Designing a minibinder against a helicase associated domain from Streptomyces

The surface covered here belongs to a Helicase associated domain-containing protein from Streptomyces, and the chain shown may be only one domain of it. The binder, a 94-residue minibinder, lies across two helices, touches strand residues, and reaches the flexible start of the chain. The surface is strongly basic, with arginines spread across it and a smaller greasy patch between the helices. The binding effects described here are computed predictions; nothing has been measured at the bench, and the structures are models too.

Target sequence: MRRSQDELWERNMAAARQFHAREGHLRVGRQHREDVDGELLGLGSFISNARRRADKLSTERRDALTTLGMRW
Starting binder sequence: MSKFEEKAKRILELRPGGRLAPLEELSDKEFQLIYEFFFDYWDSGEEPSDFETMLEKDIFASASDEELEEFAMSAPEDIGERADEYLEARRRRQ

Predicted starting complex, target first:
Amino acid sequence: MRRSQDELWERNMAAARQFHAREGHLRVGRQHREDVDGELLGLGSFISNARRRADKLSTERRDALTTLGMRW
Amino acid sequence: MSKFEEKAKRILELRPGGRLAPLEELSDKEFQLIYEFFFDYWDSGEEPSDFETMLEKDIFASASDEELEEFAMSAPEDIGERADEYLEARRRRQ
């Protein structure tokens, strides 16, 4: 069964949380991939894409990334 | 043959009759191959051939609006930006 948009968002957020817990910030290199339970996620692209699409994100999703140290 | 070219050939196998099926009809493994193609292209640093550029456009043409929105968030940065542009152009035609 194919993963929904919301499920993929949560997987990318899990990658962001994991990175932040390890590094103490969310300044992720553009090509960085984060391994979450054996899945390589393009976290650098996700962060860059979220910044580009900031006006399309819900306040809740923008706030979640901001709490992890996202600079918009 | 590079890993990038190998992935492109595997996606061609999803195109019986020269047209990619609607992406909603692909299995999870087949859909994941599309992400692998996008990320191998990104990691390689190589400019895609005319064929590989055409394949990207064929993938976008076969994607629903929801799938284009997903690519816009989760595909490699440059490809995500192009997915946004494609979606915007599609919506203007409607």
């Amino acid at each position: 069964m194919r993963r929904s948009q919301d499920e993929l968002w949560e997987r990318n957020m899990a990658a962001a949380r994991q990175f932040h817990a390890r590094e103490g910030h969310l300044r992720v290199g553009r090509q960085h991939r984060e391994d979450v339970d054996g899945e390589l996620l393009g976290l650098g692209s996700f962060i860059s894409n979220a910044r580009r699409r900031a006006d399309k994100l819900s306040t809740e999703r923008r706030d979640a990334l901001t709490t992890l140290g996202m600079r918009w | 043959m590079s890993k990038f070219e190998e992935k492109a050939k595997r996606i061609l196998e999803l195109r019986p009759g020269g047209r990619l099926a609607p992406l909603e009809e692909l299995s999870d493994k087949e859909f994941q191959l599309i992400y692998e193609f996008f990320f191998d292209y990104w990691d390689s640093g190589e400019e895609p051939s005319d064929f590989e550029t055409m394949l990207e456009k064929d993938i976008f043409a076969s994607a629903s609006d929801e799938e284009l929105e997903e690519f816009a968030m989760s595909a490699p940065e440059d490809i995500g930006e192009r997915a946004d542009e494609y979606l915007e152009a599609r919506r203007r035609r409607q």

On the target, Arg2, Arg30, Arg33, Arg52 and Arg53 supply the positive charge, while Leu8, Trp9, Phe46 and Ala50 form the greasy patch. The starting binder meets them with three segments. Its helix 2 sets Asp28 and Phe31 near target Arg2, Trp42 against target Arg30 and Gln31, and Phe39 and Asp43 by target Arg33. Its helix 4 pairs Glu67 with target Arg2 and Glu69 with target Arg53, and places Met73 in the greasy patch. Its helix 5 brings Glu77 and Asp78 to target Arg30, and Asp84 to target Arg52 and Arg53. This starting binder is the first incumbent, the design each new one must beat.

The first design carries two mutations, aspartate 28 to glutamate and methionine 73 to glutamate. Predicted binding is far weaker, and the incumbent stays. In the incumbent, Asp28 hydrogen-bonds to the backbone of target Arg2, and Met73 nestles against target Trp9, Phe46, Ala50 and Arg53. The model of the new design is too uncertain for its contacts to be read. A likely contributor is the charge placed at position 73, where the surroundings are largely greasy, but the two mutations are not separated.

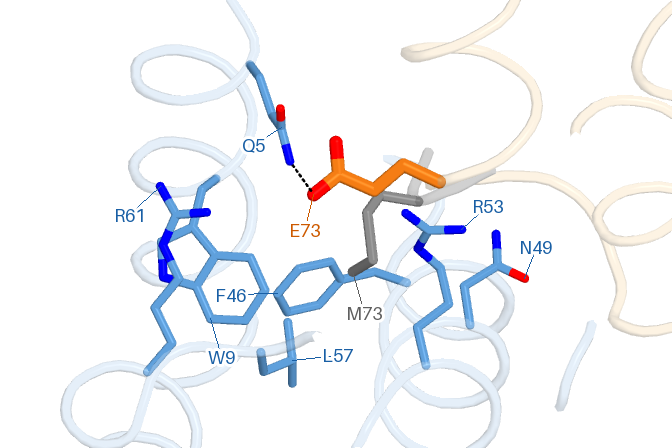
Methionine 73 to glutamate, with the old side chain in gray, the new one in orange, and target residues including Trp9, Phe46 and Arg53 in blue. The close-ups each come from a single predicted structure, whose polar contacts are dashed; only those that persist from model to model count as bonds in the text.

The next design combines glutamate 24 to phenylalanine with glutamate 69 to tyrosine. It ranks far lower in the predictions, so the incumbent is kept. Glu24, in a loop, has only a marginal contact with target Arg2, whereas Glu69, on helix 4, forms a salt bridge with target Arg53. Again the new model gives no trustworthy arrangement. Tyrosine carries no charge to pair with the arginine, which may be part of the cost.

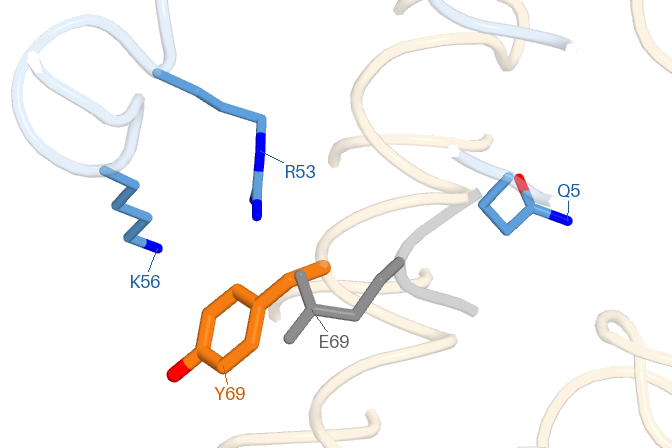
Glutamate 69 to tyrosine, shown with target Gln5, Arg53 and Lys56.

Phenylalanine 31 to leucine comes together with phenylalanine 71 to arginine. The predicted effect is strongly negative, and the incumbent remains. Phe31 rests on target Arg2 from helix 2, and leucine there has no steady contact. Position 71 touches nothing on the target before or after. Nearby, Leu23 and Asp28 lose their hydrogen bonds to target Arg2, and Asp28 ends up close to target Glu39, a like charge. Leucine is smaller than phenylalanine and not aromatic, which may loosen this edge, though the arginine at 71 could also be at fault.

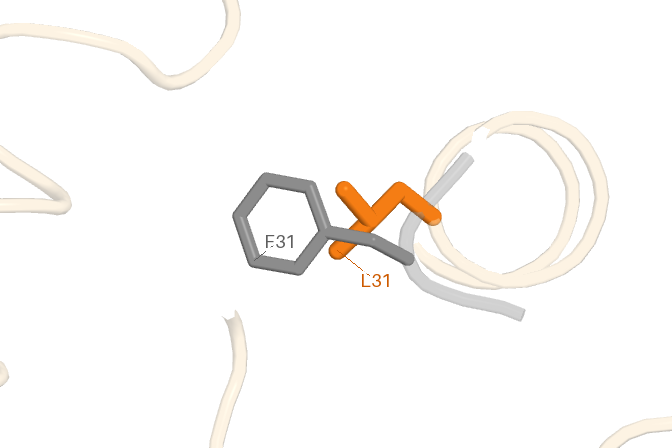
Phenylalanine 31 to leucine, with the old binder laid onto the new pose and no target residue close enough to be drawn.

Two mutations on helix 4 follow: glutamate 70 to glutamine and serine 74 to asparagine. This design outperforms the incumbent in silico and replaces it. Glu70 lies against target Gln5 and Leu8, and Gln70 keeps only the leucine. Asn74 holds what Ser74 had, a hydrogen bond to target Asn12 and contact with target Leu8, while Met73 lets go of target Trp9. The contact list shows no clear gain. Removing a charge beside a leucine is one possible reason for the improvement.

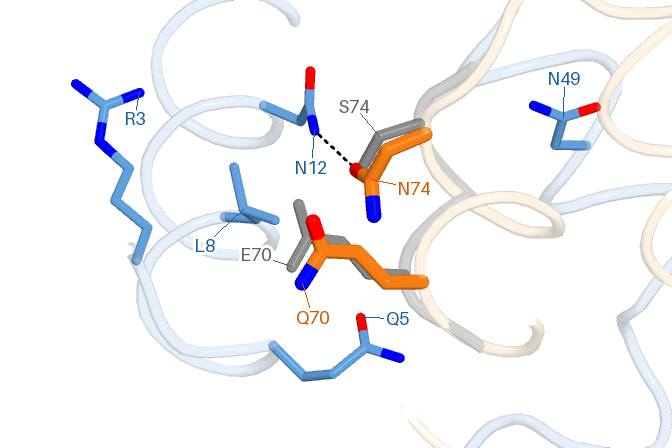
Glutamate 70 to glutamine and serine 74 to asparagine, shown with target Arg3, Gln5, Leu8, Asn12 and Asn49.

Phenylalanine 39 to tryptophan is now paired with glycine 80 to alanine. Predicted binding is stronger again, and this design becomes the incumbent. On helix 2, Trp39 covers the same target residues as Phe39 did, Arg33 and Gly42. On helix 5, position 80 gives up a backbone hydrogen bond to target Arg52 and is left with slight contacts. Elsewhere Asp28 gains a salt bridge with target Arg2, and Glu77 now lies against target Arg30. The larger aromatic ring at 39 may help, but its share cannot be told from that of the alanine.

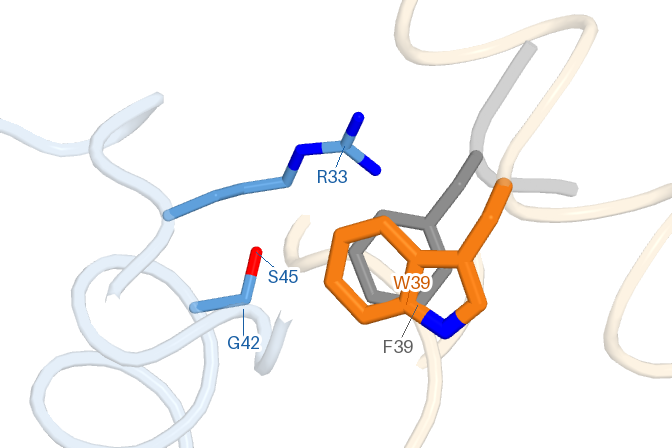
Phenylalanine 39 to tryptophan, shown with target Arg33, Gly42 and Ser45.

Proline 16 to valine and glutamate 88 to aspartate are tried next. The pair is expected to help, and the design takes over as incumbent. Residue 16 sits in a loop away from the target in both versions. Position 88, on helix 5, goes from no steady contact to a faint one with target Lys56. Meanwhile Gln70 loses its contact with target Gln5, and Glu77 its packing against target Arg30. The contacts do not account for the gain.

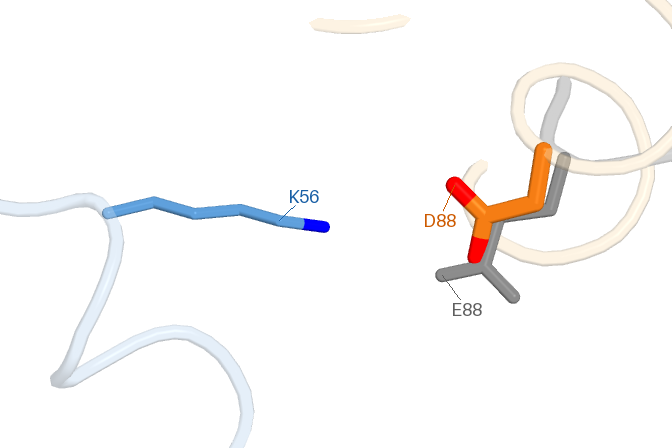
Glutamate 88 to aspartate, shown with target Lys56.

Leucine 23 to valine arrives with glutamate 77 to serine. The design underperforms the incumbent in silico and is set aside. Leu23, in a loop, offers a backbone hydrogen bond to target Arg2, which is missing with valine. Glu77 has a salt bridge with target Arg30, a hydrogen bond to target Ser48 and a backbone hydrogen bond to target Ser45. Serine keeps the backbone bond and still hydrogen-bonds to Arg30, but it has no charge, a plausible part of the loss.

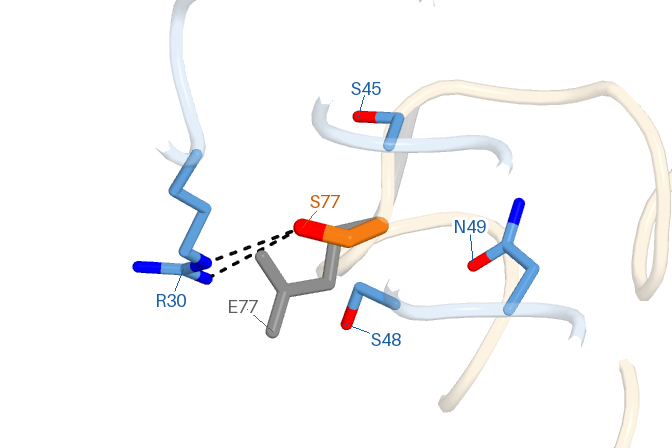
Glutamate 77 to serine, shown with target Arg30, Ser45, Ser48 and Asn49.

Another design joins leucine 23 to tyrosine with glutamate 69 to glutamine. Predicted binding is much weaker, so the incumbent holds. The backbone hydrogen bond from position 23 to target Arg2 is absent again, and Gln69 keeps only slight contact with target Gln5 and Arg53 in place of the salt bridge. Asp78 gains a salt bridge with target Arg30, which does not make up the difference. Glutamine is close to glutamate in size but neutral, so lost charge pairing probably matters here.

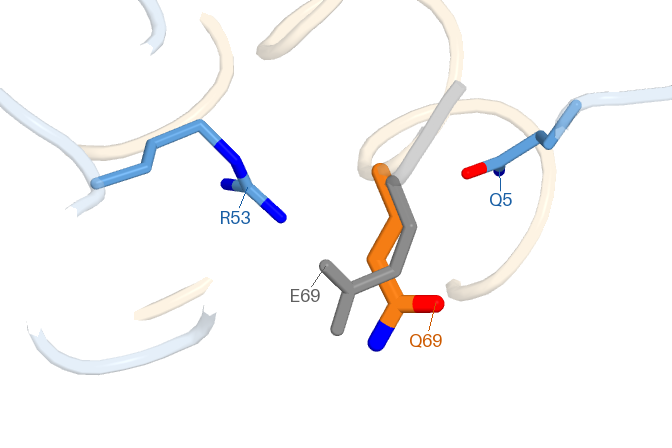
Glutamate 69 to glutamine, shown with target Gln5 and Arg53.

Leucine 26 to tyrosine is combined with aspartate 28 to methionine. This design ranks lower than the incumbent, which is retained. Leu26 makes a backbone hydrogen bond to target Arg2 that disappears with tyrosine. Asp28 binds the backbone of target Met1 and Arg2 and also forms a salt bridge with Arg2; Met28 still lies against both residues but has neither polar link. An uncharged side chain cannot pair with the arginine, which likely contributes.

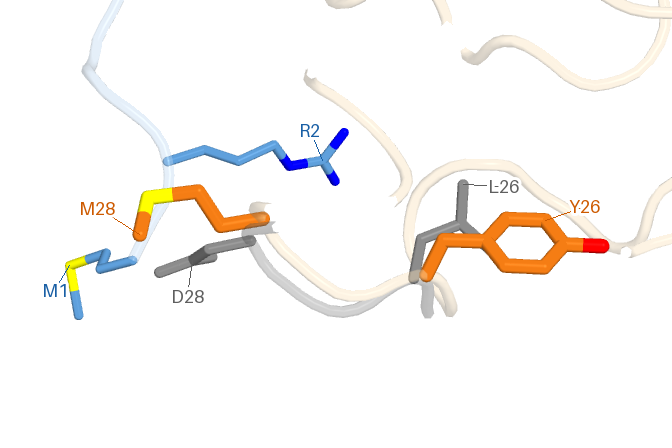
Leucine 26 to tyrosine and aspartate 28 to methionine, shown with target Met1 and Arg2.

Glutamate 24 to arginine and glutamate 67 to lysine both reverse a charge. The predicted effect is strongly negative, and the incumbent stays in place. Glu67, on helix 4, forms a salt bridge with target Arg2, while Lys67 has no steady contact. Leu23 and Leu26 lose their backbone hydrogen bonds to the same arginine, and Phe31 its packing there. Two positive charges repel, so lysine facing Arg2 is a reasonable suspect, with arginine 24 possibly adding to it.

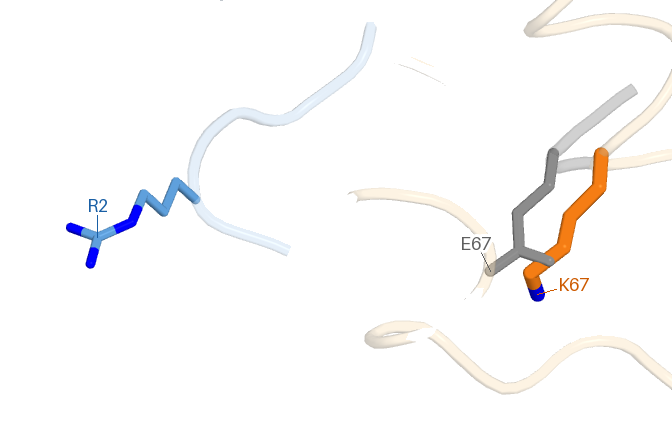
Glutamate 67 to lysine, shown with target Arg2.

Alanine 72 to glycine and glutamate 77 to glycine each strip away a side chain. The design is expected to bind far more weakly, and the incumbent is unchanged. Gly72 keeps its backbone hydrogen bond to target Arg52 but no longer rests on target Arg53. Gly77 retains just the backbone bond to target Ser45, losing the salt bridge with target Arg30 and the links to target Ser48. With no side chain, glycine cannot replace those contacts.

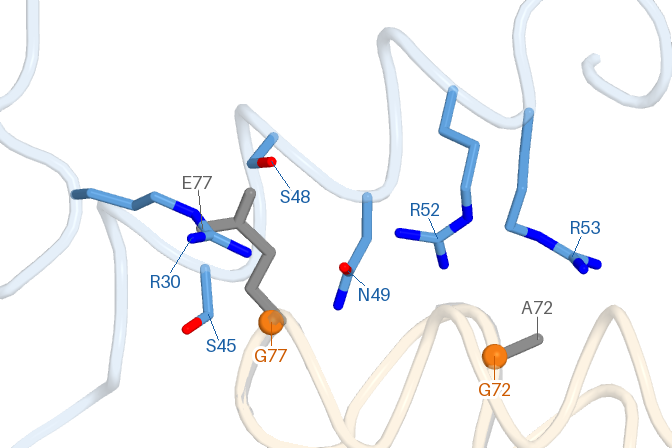
Alanine 72 to glycine and glutamate 77 to glycine, shown with target Arg30, Ser45, Ser48, Asn49, Arg52 and Arg53.

Glutamate 69 to aspartate is tested with glutamine 70 to phenylalanine. Predicted binding is about level with the incumbent, which is therefore kept. Asp69 preserves the salt bridge with target Arg53 and adds a hydrogen bond to target Gln5. Phe70 covers both Gln5 and Leu8 on the target, but Asn74 loses its hydrogen bonds to target Gln5 and Asn12. These gains and losses may roughly cancel.

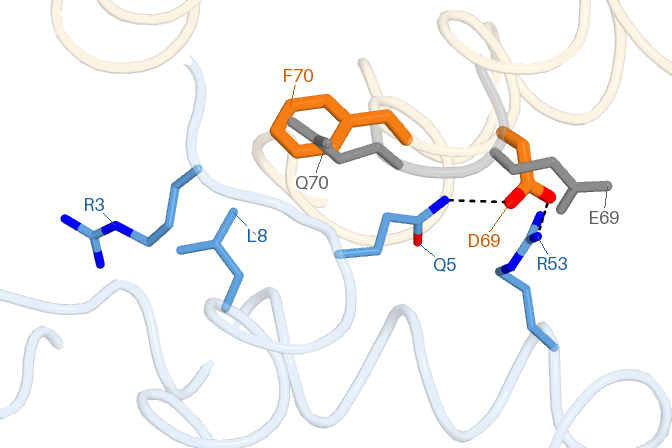
Glutamate 69 to aspartate and glutamine 70 to phenylalanine, shown with target Arg3, Gln5, Leu8 and Arg53.

Aspartate 43 to leucine is joined by glutamate 77 to tryptophan. The pair is expected to hurt, and the incumbent survives. Leu43 lies against target Arg33 but cannot form the salt bridge Asp43 has. Trp77 covers target Arg30 and Ser45, again without a salt bridge. Trp39 also loses its hold on target Arg33, and Trp42 its hydrogen bond to target Gln31. Greasy contact seems a poor substitute for charge beside these arginines.

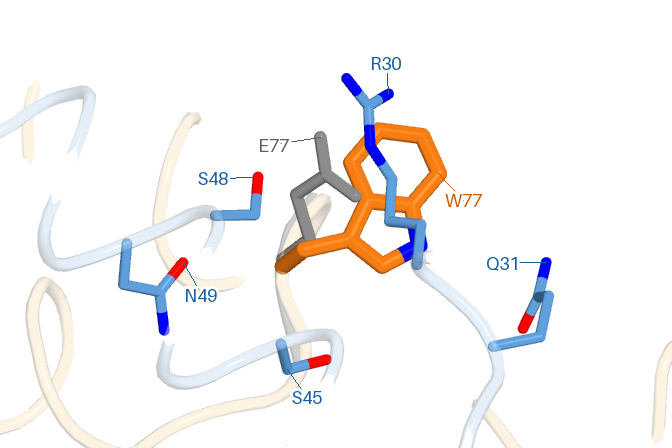
Glutamate 77 to tryptophan, shown with target Arg30, Gln31, Ser45, Ser48 and Asn49.

Alanine 75 to tyrosine goes with glutamate 77 to tyrosine. In the predictions this design falls behind the incumbent, which stays. Position 75 keeps its backbone hydrogen bond to target Asn49. Tyr77 lies on target Arg30 and Ser45 but lacks the salt bridge and the hydrogen bond to target Ser48. The backbone links from Leu23 and Leu26 to target Arg2 vanish as well. Lost charge at 77 is a fair suspicion, though the bulk added at 75 is not excluded.

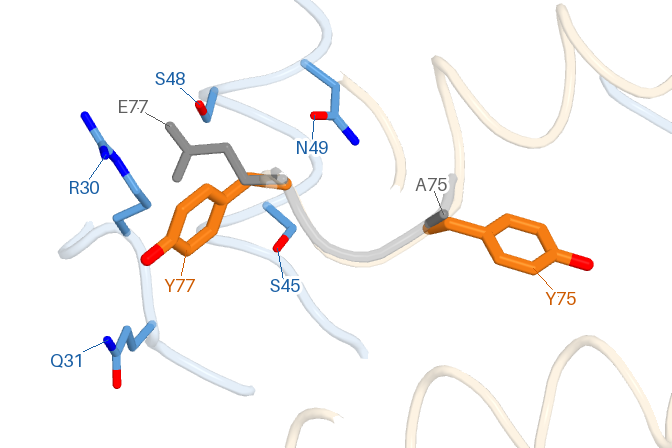
Alanine 75 to tyrosine and glutamate 77 to tyrosine, shown with target Arg30, Gln31, Ser45, Ser48 and Asn49.

Tryptophan 42 to threonine is paired with alanine 80 to tyrosine. Predicted binding drops sharply, and the incumbent is kept. Trp42 rests on target Arg30 and Gln31 and hydrogen-bonds to Gln31, while Ala80 only grazes target Asn49 and Arg52. No reliable pose emerges for the new design. Threonine is far smaller than tryptophan and tyrosine far larger than alanine, so either change could be responsible.

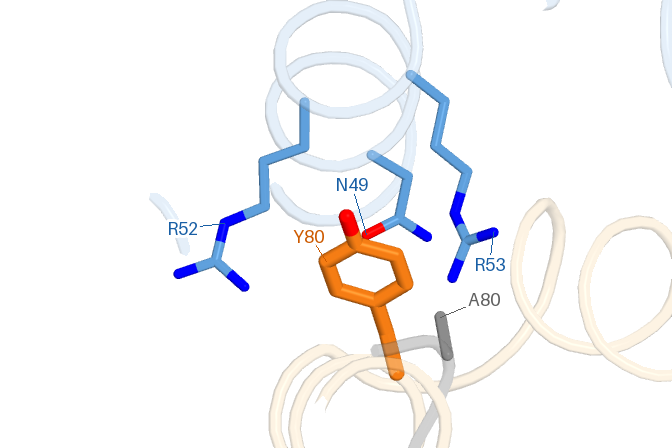
Alanine 80 to tyrosine, shown with target Asn49, Arg52 and Arg53.

Aspartate 28 to serine is combined with glutamate 69 to aspartate. The design ranks below the incumbent, which remains. Ser28 still hydrogen-bonds to the backbone of target Met1 and Arg2, but the salt bridge with Arg2 is gone. Asp69 keeps its salt bridge with target Arg53, as it does in the design that came out level. That points to the missing charge at 28, without proving it.

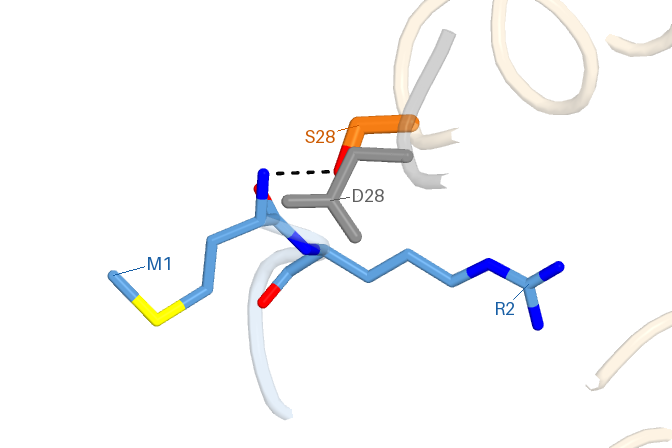
Aspartate 28 to serine, shown with target Met1 and Arg2.

The best design overall is therefore the incumbent that carries valine 16, tryptophan 39, glutamine 70, asparagine 74, alanine 80 and aspartate 88. Its predicted binding is far stronger than that of the starting binder.

Best binder sequence: MSKFEEKAKRILELRVGGRLAPLEELSDKEFQLIYEFFWDYWDSGEEPSDFETMLEKDIFASASDEELEQFAMNAPEDIAERADEYLDARRRRQ

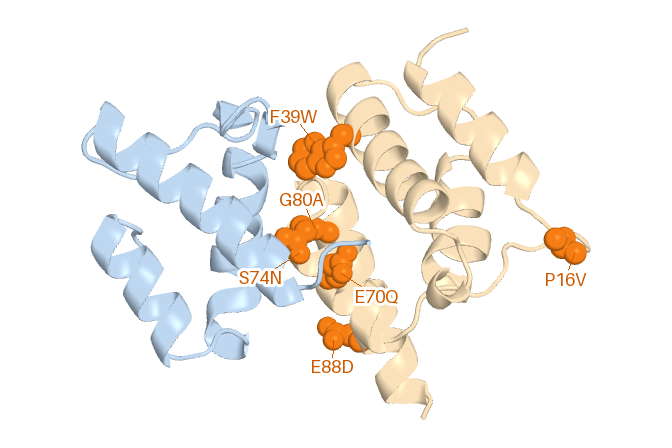
The whole complex, with the target in pale blue, the binder in pale orange, and the side chains that differ from the starting binder as orange spheres.

What this target wants, as far as the predictions favor anything, is a binder that answers its arginines with acids. Positions 28 and 67 face target Arg2, 43 faces Arg33, 69 faces Arg53, and 77 faces Arg30. No design that removes the negative charge at any of these positions is predicted to improve, though each also carries a second mutation. At 77, serine, glycine, tryptophan and tyrosine all accompany weaker predictions, so glutamate is the choice to keep. At 69, aspartate appears tolerable, while tyrosine and glutamine come with large losses. At 28, even glutamate appears in a failed pair, so aspartate itself is the safer choice.

Aromatic side chains are favored at 31, 39 and 42, with tryptophan at 39 part of an improved design. Position 73 should stay greasy, and methionine is the only such residue tried. Glutamine at 70 and asparagine at 74 improve the prediction as a pair, and phenylalanine at 70 seems acceptable. Small residues suit 72 and 80: alanine is present at both in the best design. Leucines 23 and 26 are worth leaving alone, because their backbone links to target Arg2 are missing in every design that changes them. The main things to avoid are positive charge facing the arginines, a charge in the greasy patch, and greasy replacements for the acids.